# A nanobody on the helical face of an Acidobacteriota hydrolase

The binder covers a patch of helix and an adjoining loop on a hydrolase from Acidobacteriota, where alanines and leucines lie among charged side chains. All structures and outcomes here are model predictions, and none has been checked by experiment.

Target sequence: MASKDNNSRRTIAVDFDGVIADYDGYKGVGVLGAPRGDVRDALALLRAEGWKIVIHTTRGHEEVGEYLRSNLIPHDEINSNSDYRTQGPKPVADVYWDDRAVCYSGDARSDIDRIRAFRTWSGRE

Starting nanobody: QVQLQESGGGLVQAGGSLRLSCAVSGITFSSSIMYWYRQAPGKQRELVAIIDNRLNTEYADSAKGRFTISRDNTKNTVYLQMDNLKPEDTAVYYCNALRRFNHYWGQGTQVTVSS

Computed backbone of the complex, before any changes:
Amino acid sequence: MASKDNNSRRTIAVDFDGVIADYDGYKGVGVLGAPRGDVRDALALLRAEGWKIVIHTTRGHEEVGEYLRSNLIPHDEINSNSDYRTQGPKPVADVYWDDRAVCYSGDARSDIDRIRAFRTWSGRE
Amino acid sequence: QVQLQESGGGLVQAGGSLRLSCAVSGITFSSSIMYWYRQAPGKQRELVAIIDNRLNTEYADSAKGRFTISRDNTKNTVYLQMDNLKPEDTAVYYCNALRRFNHYWGQGTQVTVSS
């Protein structure tokens, strides 16, 4: 585990498209979905409990940063966690909140079926 | 029962100041996240400011640099200091508390800014 700098707080890494913002497929740079009020509330509650909020996104930092500020979405960092020094690009977090995820169950044989059956926005029709 | 009571609204000339207050009872104020919203006639209600129990704040772009949200946990009260008011700030201002995914609303206080 990467060394921890300056705090003991828990961190959530939150995907942008499909969690913070409505999403039904990529429609180009600058095309962003409406903010989800229940996700904003959840992030506000977690931050009030002392969680660090890291936004984990493939979109550009300036575009997402402006969206988050304009919609009053609680956040601390985008695509990084300065509490740790790491060599890879994935920010360290205690929990990853993502609409496109399968948690490892301890049994890869069963998990592979969940992975194969997983439907993204493109397959939810 | 949960009660949120806004006060401090009124009529003020452009460039003036008002301080809104919202007294909260019936929930644990010190663990609540406090919001100010506003709604102008014919417009959608919009979020103006947020303050949590750790004093983190967020402001709408229209409020930055002019409005300040604060709280006093000893008085179970959240405030909105509004400076350099403009006619476009005219609205009913609502206090809102978020606790455990429940939103609790005040009745609102009218702010009217004359030119």
């Amino acid at each position: 585990m990467a060394s921890k700098d300056n705090n003991s707080r828990r961190t959530i890494a939150v995907d942008f498209d499909g969690v913070i913002a409505d999403y039904d497929g990529y429609k180009g740079v600058g095309v962003l979905g409406a903010p989800r009020g229940d996700v904003r509330d959840a992030l506000a509650l977690l931050r009030a409990e002392g969680w660090k909020i890291v936004i984990h996104t493939t979109r550009g930092h300036e575009e997402v940063g402006e969206y988050l500020r304009s919609n009053l979405i609680p956040h601390d960092e985008i695509n990084s966690n300065s509490d740790y020094r790491t060599q890879g690009p994935k920010p360290v977090a205690d929990v990853y909140w993502d609409d496109r995820a399968v948690c490892y169950s301890g049994d890869a044989r069963s998990d592979i079926d969940r992975i194969r059956a997983f439907r993204t926005w493109s397959g939810r029709e | 029962q949960v009660q949120l009571q806004e006060s401090g609204g009124g009529l003020v000339q452009a460039g003036g100041s008002l301080r809104l207050s919202c007294a909260v009872s019936g929930i644990t104020f010190s663990s609540s996240i406090m919001y100010w919203y506003r709604q102008a006639p014919g417009k959608q209600r919009e979020l103006v400011a947020i303050i949590d129990n750790r004093l983190n704040t967020e402001y709408a772009d229209s409020a930055k640099g002019r409005f300040t949200i604060s709280r006093d946990n000893t008085k179970n009260t959240v405030y909105l200091q509004m400076d350099n008011l403009k006619p476009e700030d005219t609205a009913v201002y609502y206090c809102n508390a978020l606790r455990r995914f429940n939103h609790y609303w005040g009745q609102g206080t009218q702010v009217t800014v004359s030119s």

Numbering runs sequentially along each chain, without an antibody scheme. Mutations are always in the binder, and each step is compared with the running best, initially the starting nanobody.

## CDR3 and CDR1 on the helix

What does L98->Y do in CDR3, where the leucine rests against target D41 and L45? It is predicted to be neutral and is not kept. Tyrosine retains D41 but loses L45, and binder I33, R54 and F101 also give up some packing. The site apparently tolerates a ring without profiting from it.

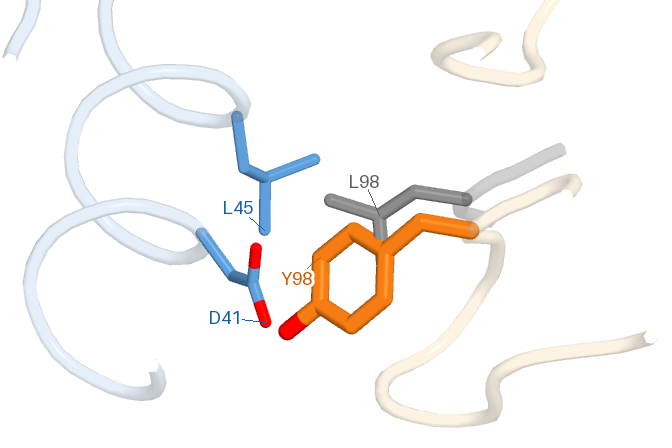
L98->Y beside D41 and L45, with the old side chain gray, the new one orange and target residues blue. Here and below, any dashes link polar atoms that lie close in one sampled model; the text follows the consensus of the predictions, so the two can differ.

Does R100->K matter, when this CDR3 arginine only grazes target L45? Predicted binding is unchanged, so arginine stays. Lysine is equally peripheral and carries the same charge, which probably explains the indifference.

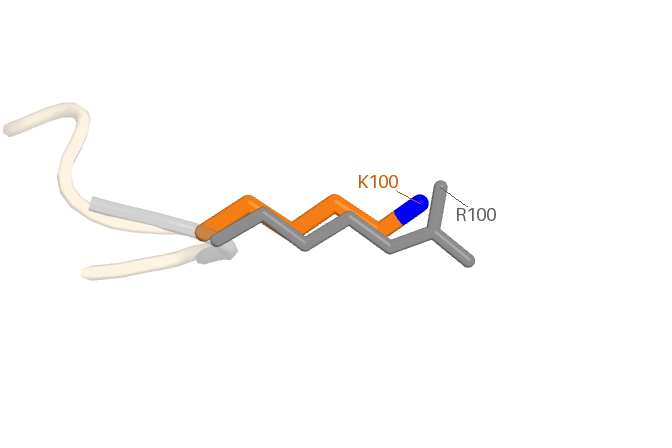
R100->K, with no target residue near enough to draw.

How does I33->R fare in CDR1, where isoleucine lies on target A44, L45 and A48? It is predicted to be strongly deleterious, and no reliable binding pose emerges. A long, charged side chain probably fits poorly against this nonpolar surface.

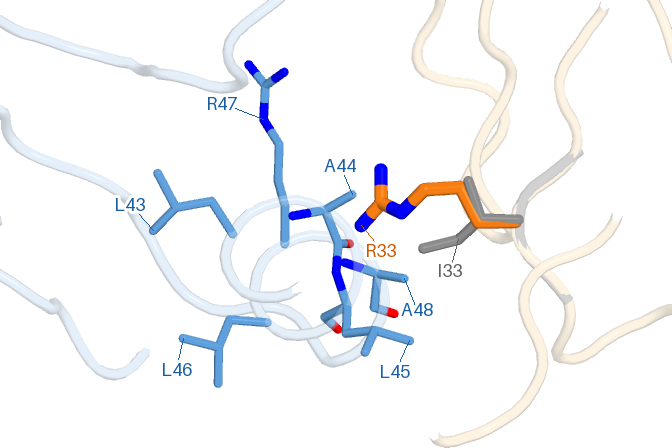
I33->R, overlaid on the earlier pose, with target A44, L45 and A48.

## CDR2 beside the target loop

What follows from I50->L, at a CDR2 residue packed against target L72? The variant ranks about level, and isoleucine remains. Leucine makes only marginal contact with L72, but its matching size and hydrophobicity may suffice.

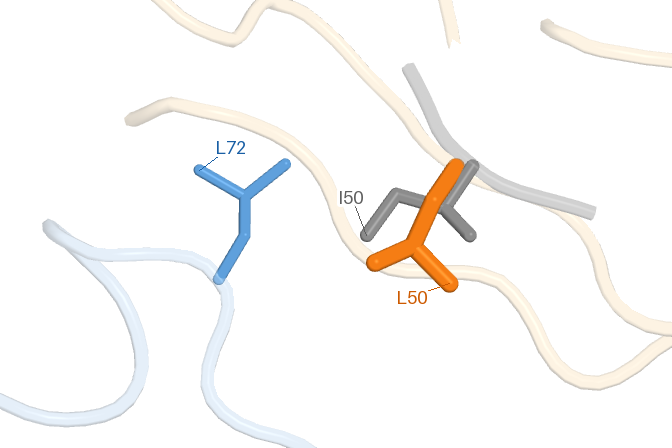
I50->L beside target L72.

What about E58->Y, replacing a glutamate that forms a salt bridge with target R47 and touches L72? Predicted affinity is higher, and this becomes the running best. Tyrosine hydrogen-bonds to R47 and packs against both L72 and P74, so it plausibly combines a polar anchor with broader nonpolar coverage. In the framework, binder D61 gains a hydrogen bond to target S70, although binder K64 approaches the like-charged target R69.

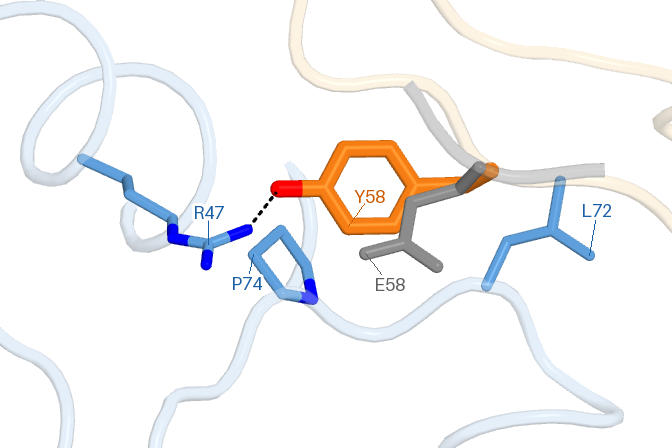
E58->Y with target R47, L72 and P74.

## Around target L45

How does the binder respond to I33->Y, with the isoleucine now touching target A44 and L45? It scores far below the running best and yields no dependable pose. The ring may need more room than the helix leaves.

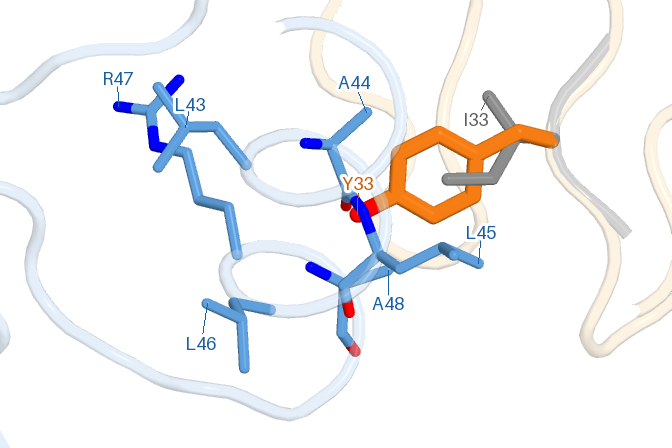
I33->Y, overlaid on the earlier pose, near target A44, L45 and A48.

What happens with L98->G, which removes the side chain lying on target D41 and L45? Predicted binding is sharply reduced, with no convincing placement of the nanobody. Glycine probably leaves a gap and may make CDR3 more flexible.

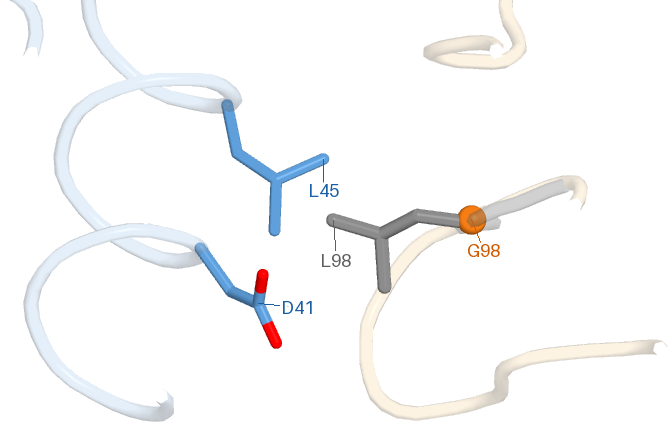
L98->G, overlaid on the earlier pose, with target D41 and L45.

And F101->M, where the CDR3 ring meets target A42 and L45? This mutation is predicted to be beneficial and joins Y58 in the running best. Methionine keeps those contacts and adds D41, while binder Y37 gains a hydrogen bond to target R40. A flexible hydrophobic chain may follow the helix more closely than a rigid ring.

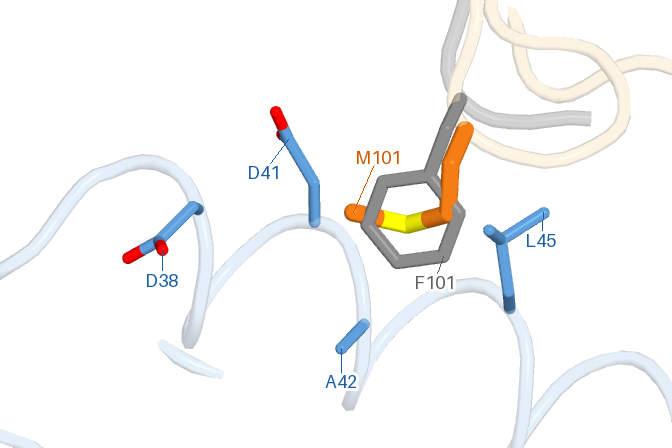
F101->M with target D38, D41, A42 and L45.

## Near target R47 and A48

What do R54->W and M101->G do together? The CDR2 arginine hydrogen-bonds to the backbone of target A48 and packs on A48 and E49, while the methionine covers D41, A42 and L45. The pair ranks far lower and has no trustworthy pose. Losing either the hydrogen bond or the packing could be responsible, and this step cannot separate them.

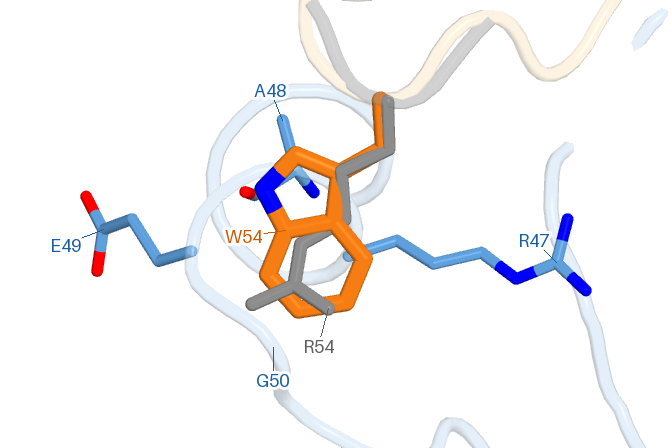
R54->W, overlaid on the earlier pose, with target R47, A48, E49 and G50.

What does N56->W change, at a CDR2 asparagine that only brushes target R47? It is predicted to be neutral and is set aside. Tryptophan packs against R47, and binder R54 moves its backbone hydrogen bond from target A48 to R47. Added contact need not bring a net gain.

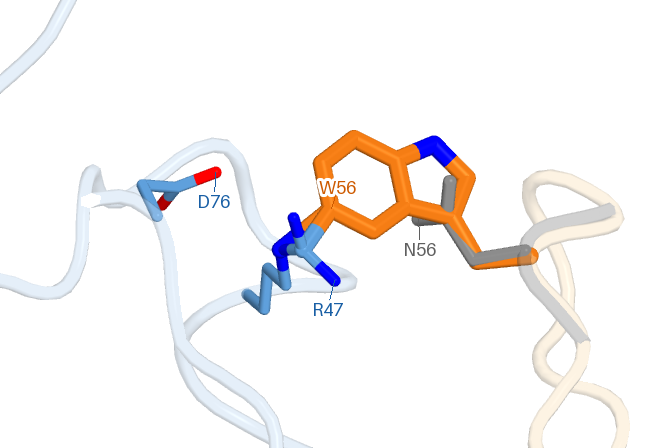
N56->W with target R47 and D76.

How do N53->T and Y58->F fare as a pair? The asparagine hardly reaches target A48, whereas the tyrosine hydrogen-bonds to R47 and lies on L72 and P74. Predicted affinity is much lower. Threonine remains marginal, and phenylalanine packs on R47 and L72 but loses the hydrogen bond and P74. The missing hydroxyl is a plausible cause, though neither mutation is tested alone.

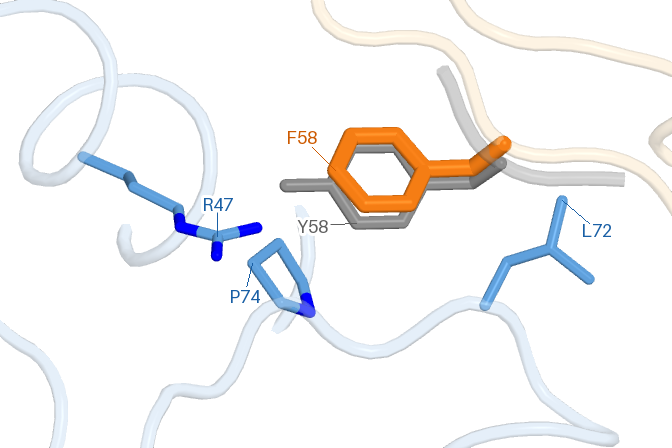
Y58->F with target R47, L72 and P74.

## The middle of the helix

What comes of L98->R, given that the leucine touches acidic D41 as well as L45 on the target? The mutation is predicted to be strongly deleterious, leaving no credible pose. Although arginine could in principle pair with D41, the results for leucine, tyrosine and glycine suggest that this site favors uncharged bulk.

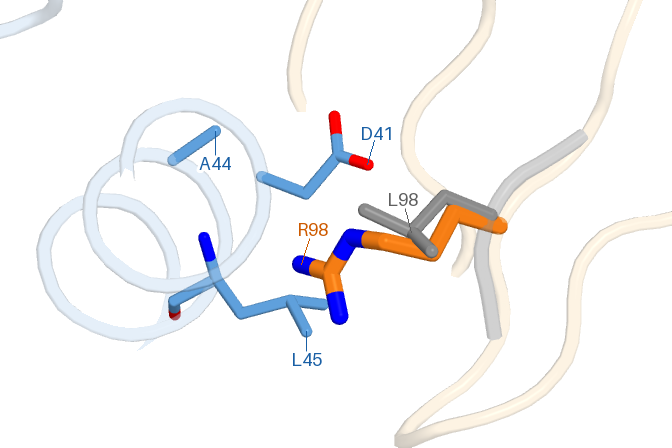
L98->R, overlaid on the earlier pose, with target D41, A44 and L45.

How does I33->F compare with the isoleucine on target A44 and L45? It scores far below the running best, again without a reliable pose. Phenylalanine is entirely nonpolar, so excess size is the likeliest problem it shares with tyrosine and arginine.

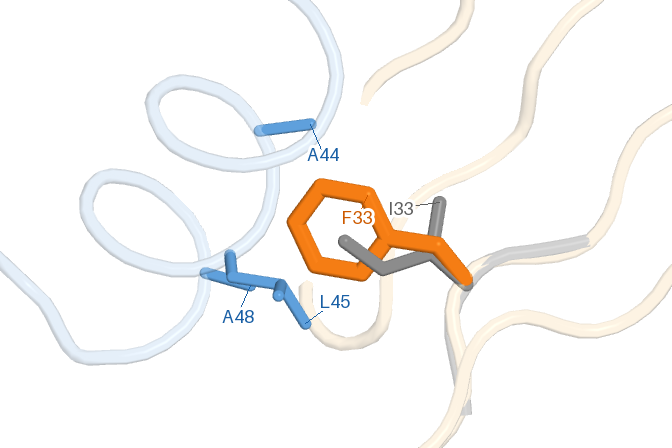
I33->F, overlaid on the earlier pose, with target A44, L45 and A48.

## Around target L72

What is the effect of I50->V, which shortens a side chain resting on target L72? Predicted binding is greatly reduced. Valine scarcely touches L72, but that was also true of the tolerated leucine, so the contacts do not explain the difference. Side-chain volume may matter here.

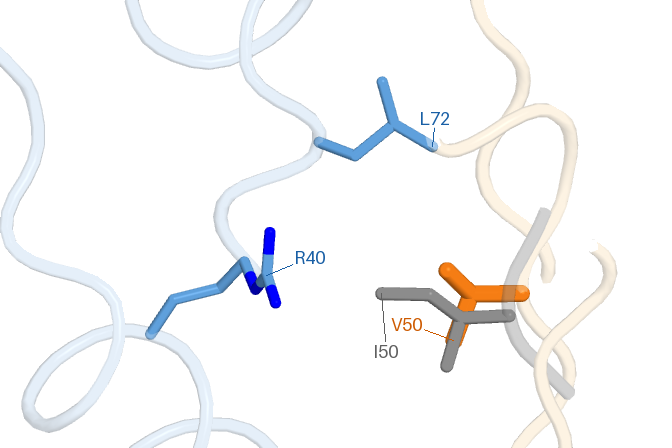
I50->V with target R40 and L72.

What does Y58->R do in place of the tyrosine that bonds to target R47 and covers L72 and P74? It ranks much lower. Arginine packs along target L72, I73 and P74, but brings its positive charge close to R47. Repulsion in place of a hydrogen bond probably outweighs that packing.

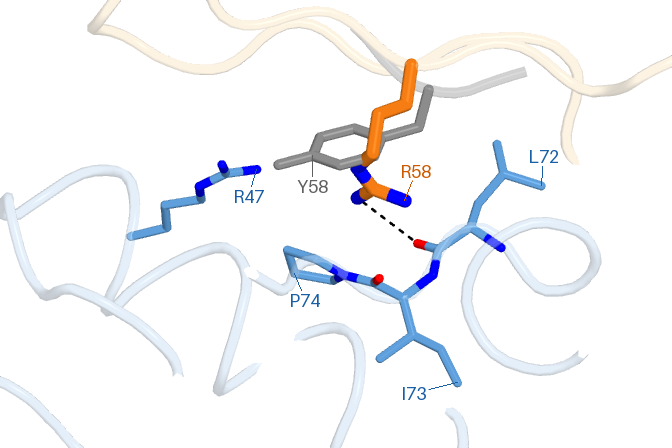
Y58->R with target R47, L72, I73 and P74.

## The helix from A44 to E49

How does the combination of N53->Y and R54->K fare? The asparagine just skims target A48, and the arginine bonds to the A48 backbone while touching A48 and E49. Predicted binding is improved, and both mutations enter the running best. Tyrosine now packs on A48, and lysine keeps the hydrogen bond and the A48 contact while releasing E49. Fuller coverage of the alanine may help, but this step alone cannot divide the credit.

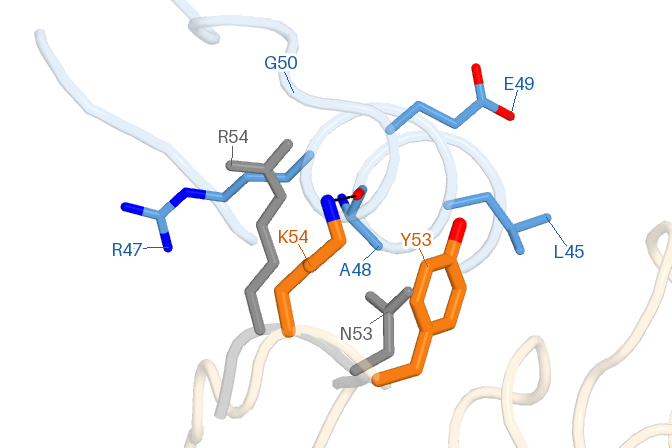
N53->Y and R54->K with target L45, R47, A48, E49 and G50.

What happens when I33->V accompanies Y53->N, changing the residues on target A44 and L45 and on A48, respectively? Predicted affinity is lower. Valine retains both of its contacts, whereas asparagine again hardly reaches A48. That lost packing is a possible cause.

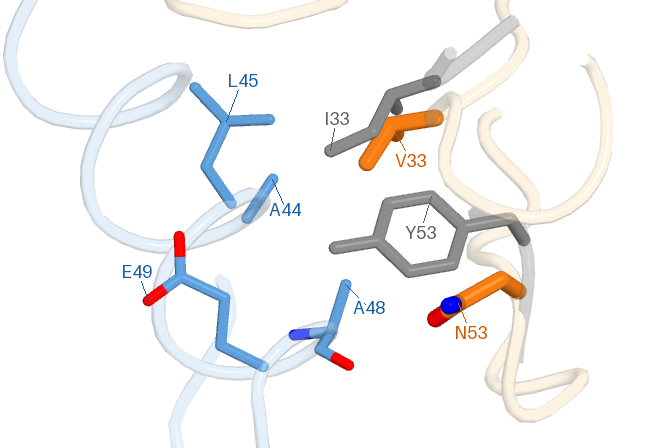
I33->V and Y53->N with target A44, L45, A48 and E49.

What does I33->V do alone, starting from the isoleucine on target A44 and L45? Predicted binding is essentially unchanged, and isoleucine stays. Valine keeps only A44, so a slightly smaller aliphatic residue seems acceptable. This points to Y53->N as the source of the previous loss, at least alongside valine.

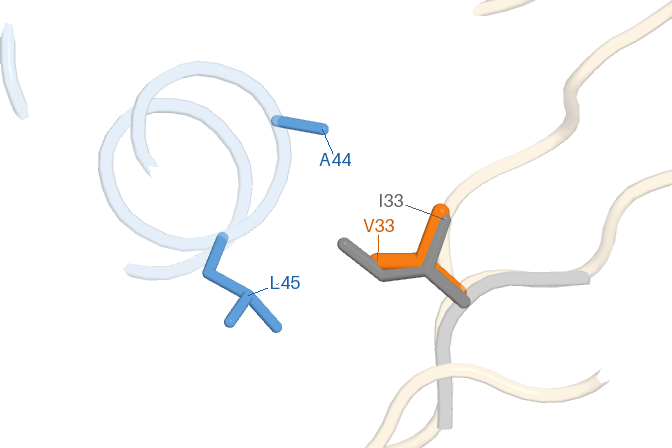
I33->V with target A44 and L45.

What if I33->V is paired with D52->A, trimming both the isoleucine on target A44 and L45 and the CDR2 aspartate against A48? The variant scores far below the running best. The pose shifts: valine touches only L45, and although alanine still meets A48, binder Y53 and K54 lose their hold on it. Since valine alone is neutral, D52->A is implicated, perhaps because aspartate helps to position CDR2.

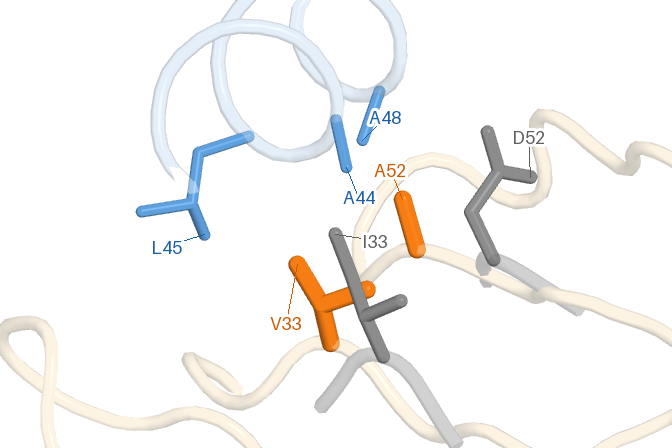
I33->V and D52->A with target A44, L45 and A48.

## What this target wants from a binder

The best design overall carries N53->Y, R54->K, E58->Y and F101->M. It ranks far higher than the starting nanobody, and its interface is predicted with confidence.

Final nanobody: QVQLQESGGGLVQAGGSLRLSCAVSGITFSSSIMYWYRQAPGKQRELVAIIDYKLNTYYADSAKGRFTISRDNTKNTVYLQMDNLKPEDTAVYYCNALRRMNHYWGQGTQVTVSS

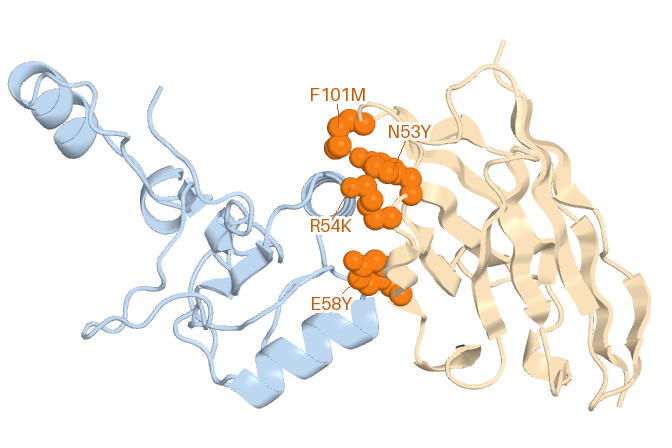
The final complex, with the target pale blue, the binder pale orange and side chains that differ from the start as orange spheres.

Over target L45 and its neighbors, the predictions favor a compact aliphatic residue at binder position 33, uncharged bulk at 98 and flexible methionine at 101. Binder Y35 and H103 supply hydrogen bonds to target D41, though neither is varied here.

Around target A48, they favor binder D52 and Y53, with K54 bonding to the target backbone. Beside target L72, they favor isoleucine or leucine at binder position 50 and tyrosine at 58, which covers the loop while hydrogen-bonding to target R47. The peripheral binder positions 56 and 100 gain nothing from the mutations tried.

The predictions argue against rings or arginine at binder position 33, glycine or arginine at 98, shrinking 50 or 52, and a positive charge at 58 facing target R47.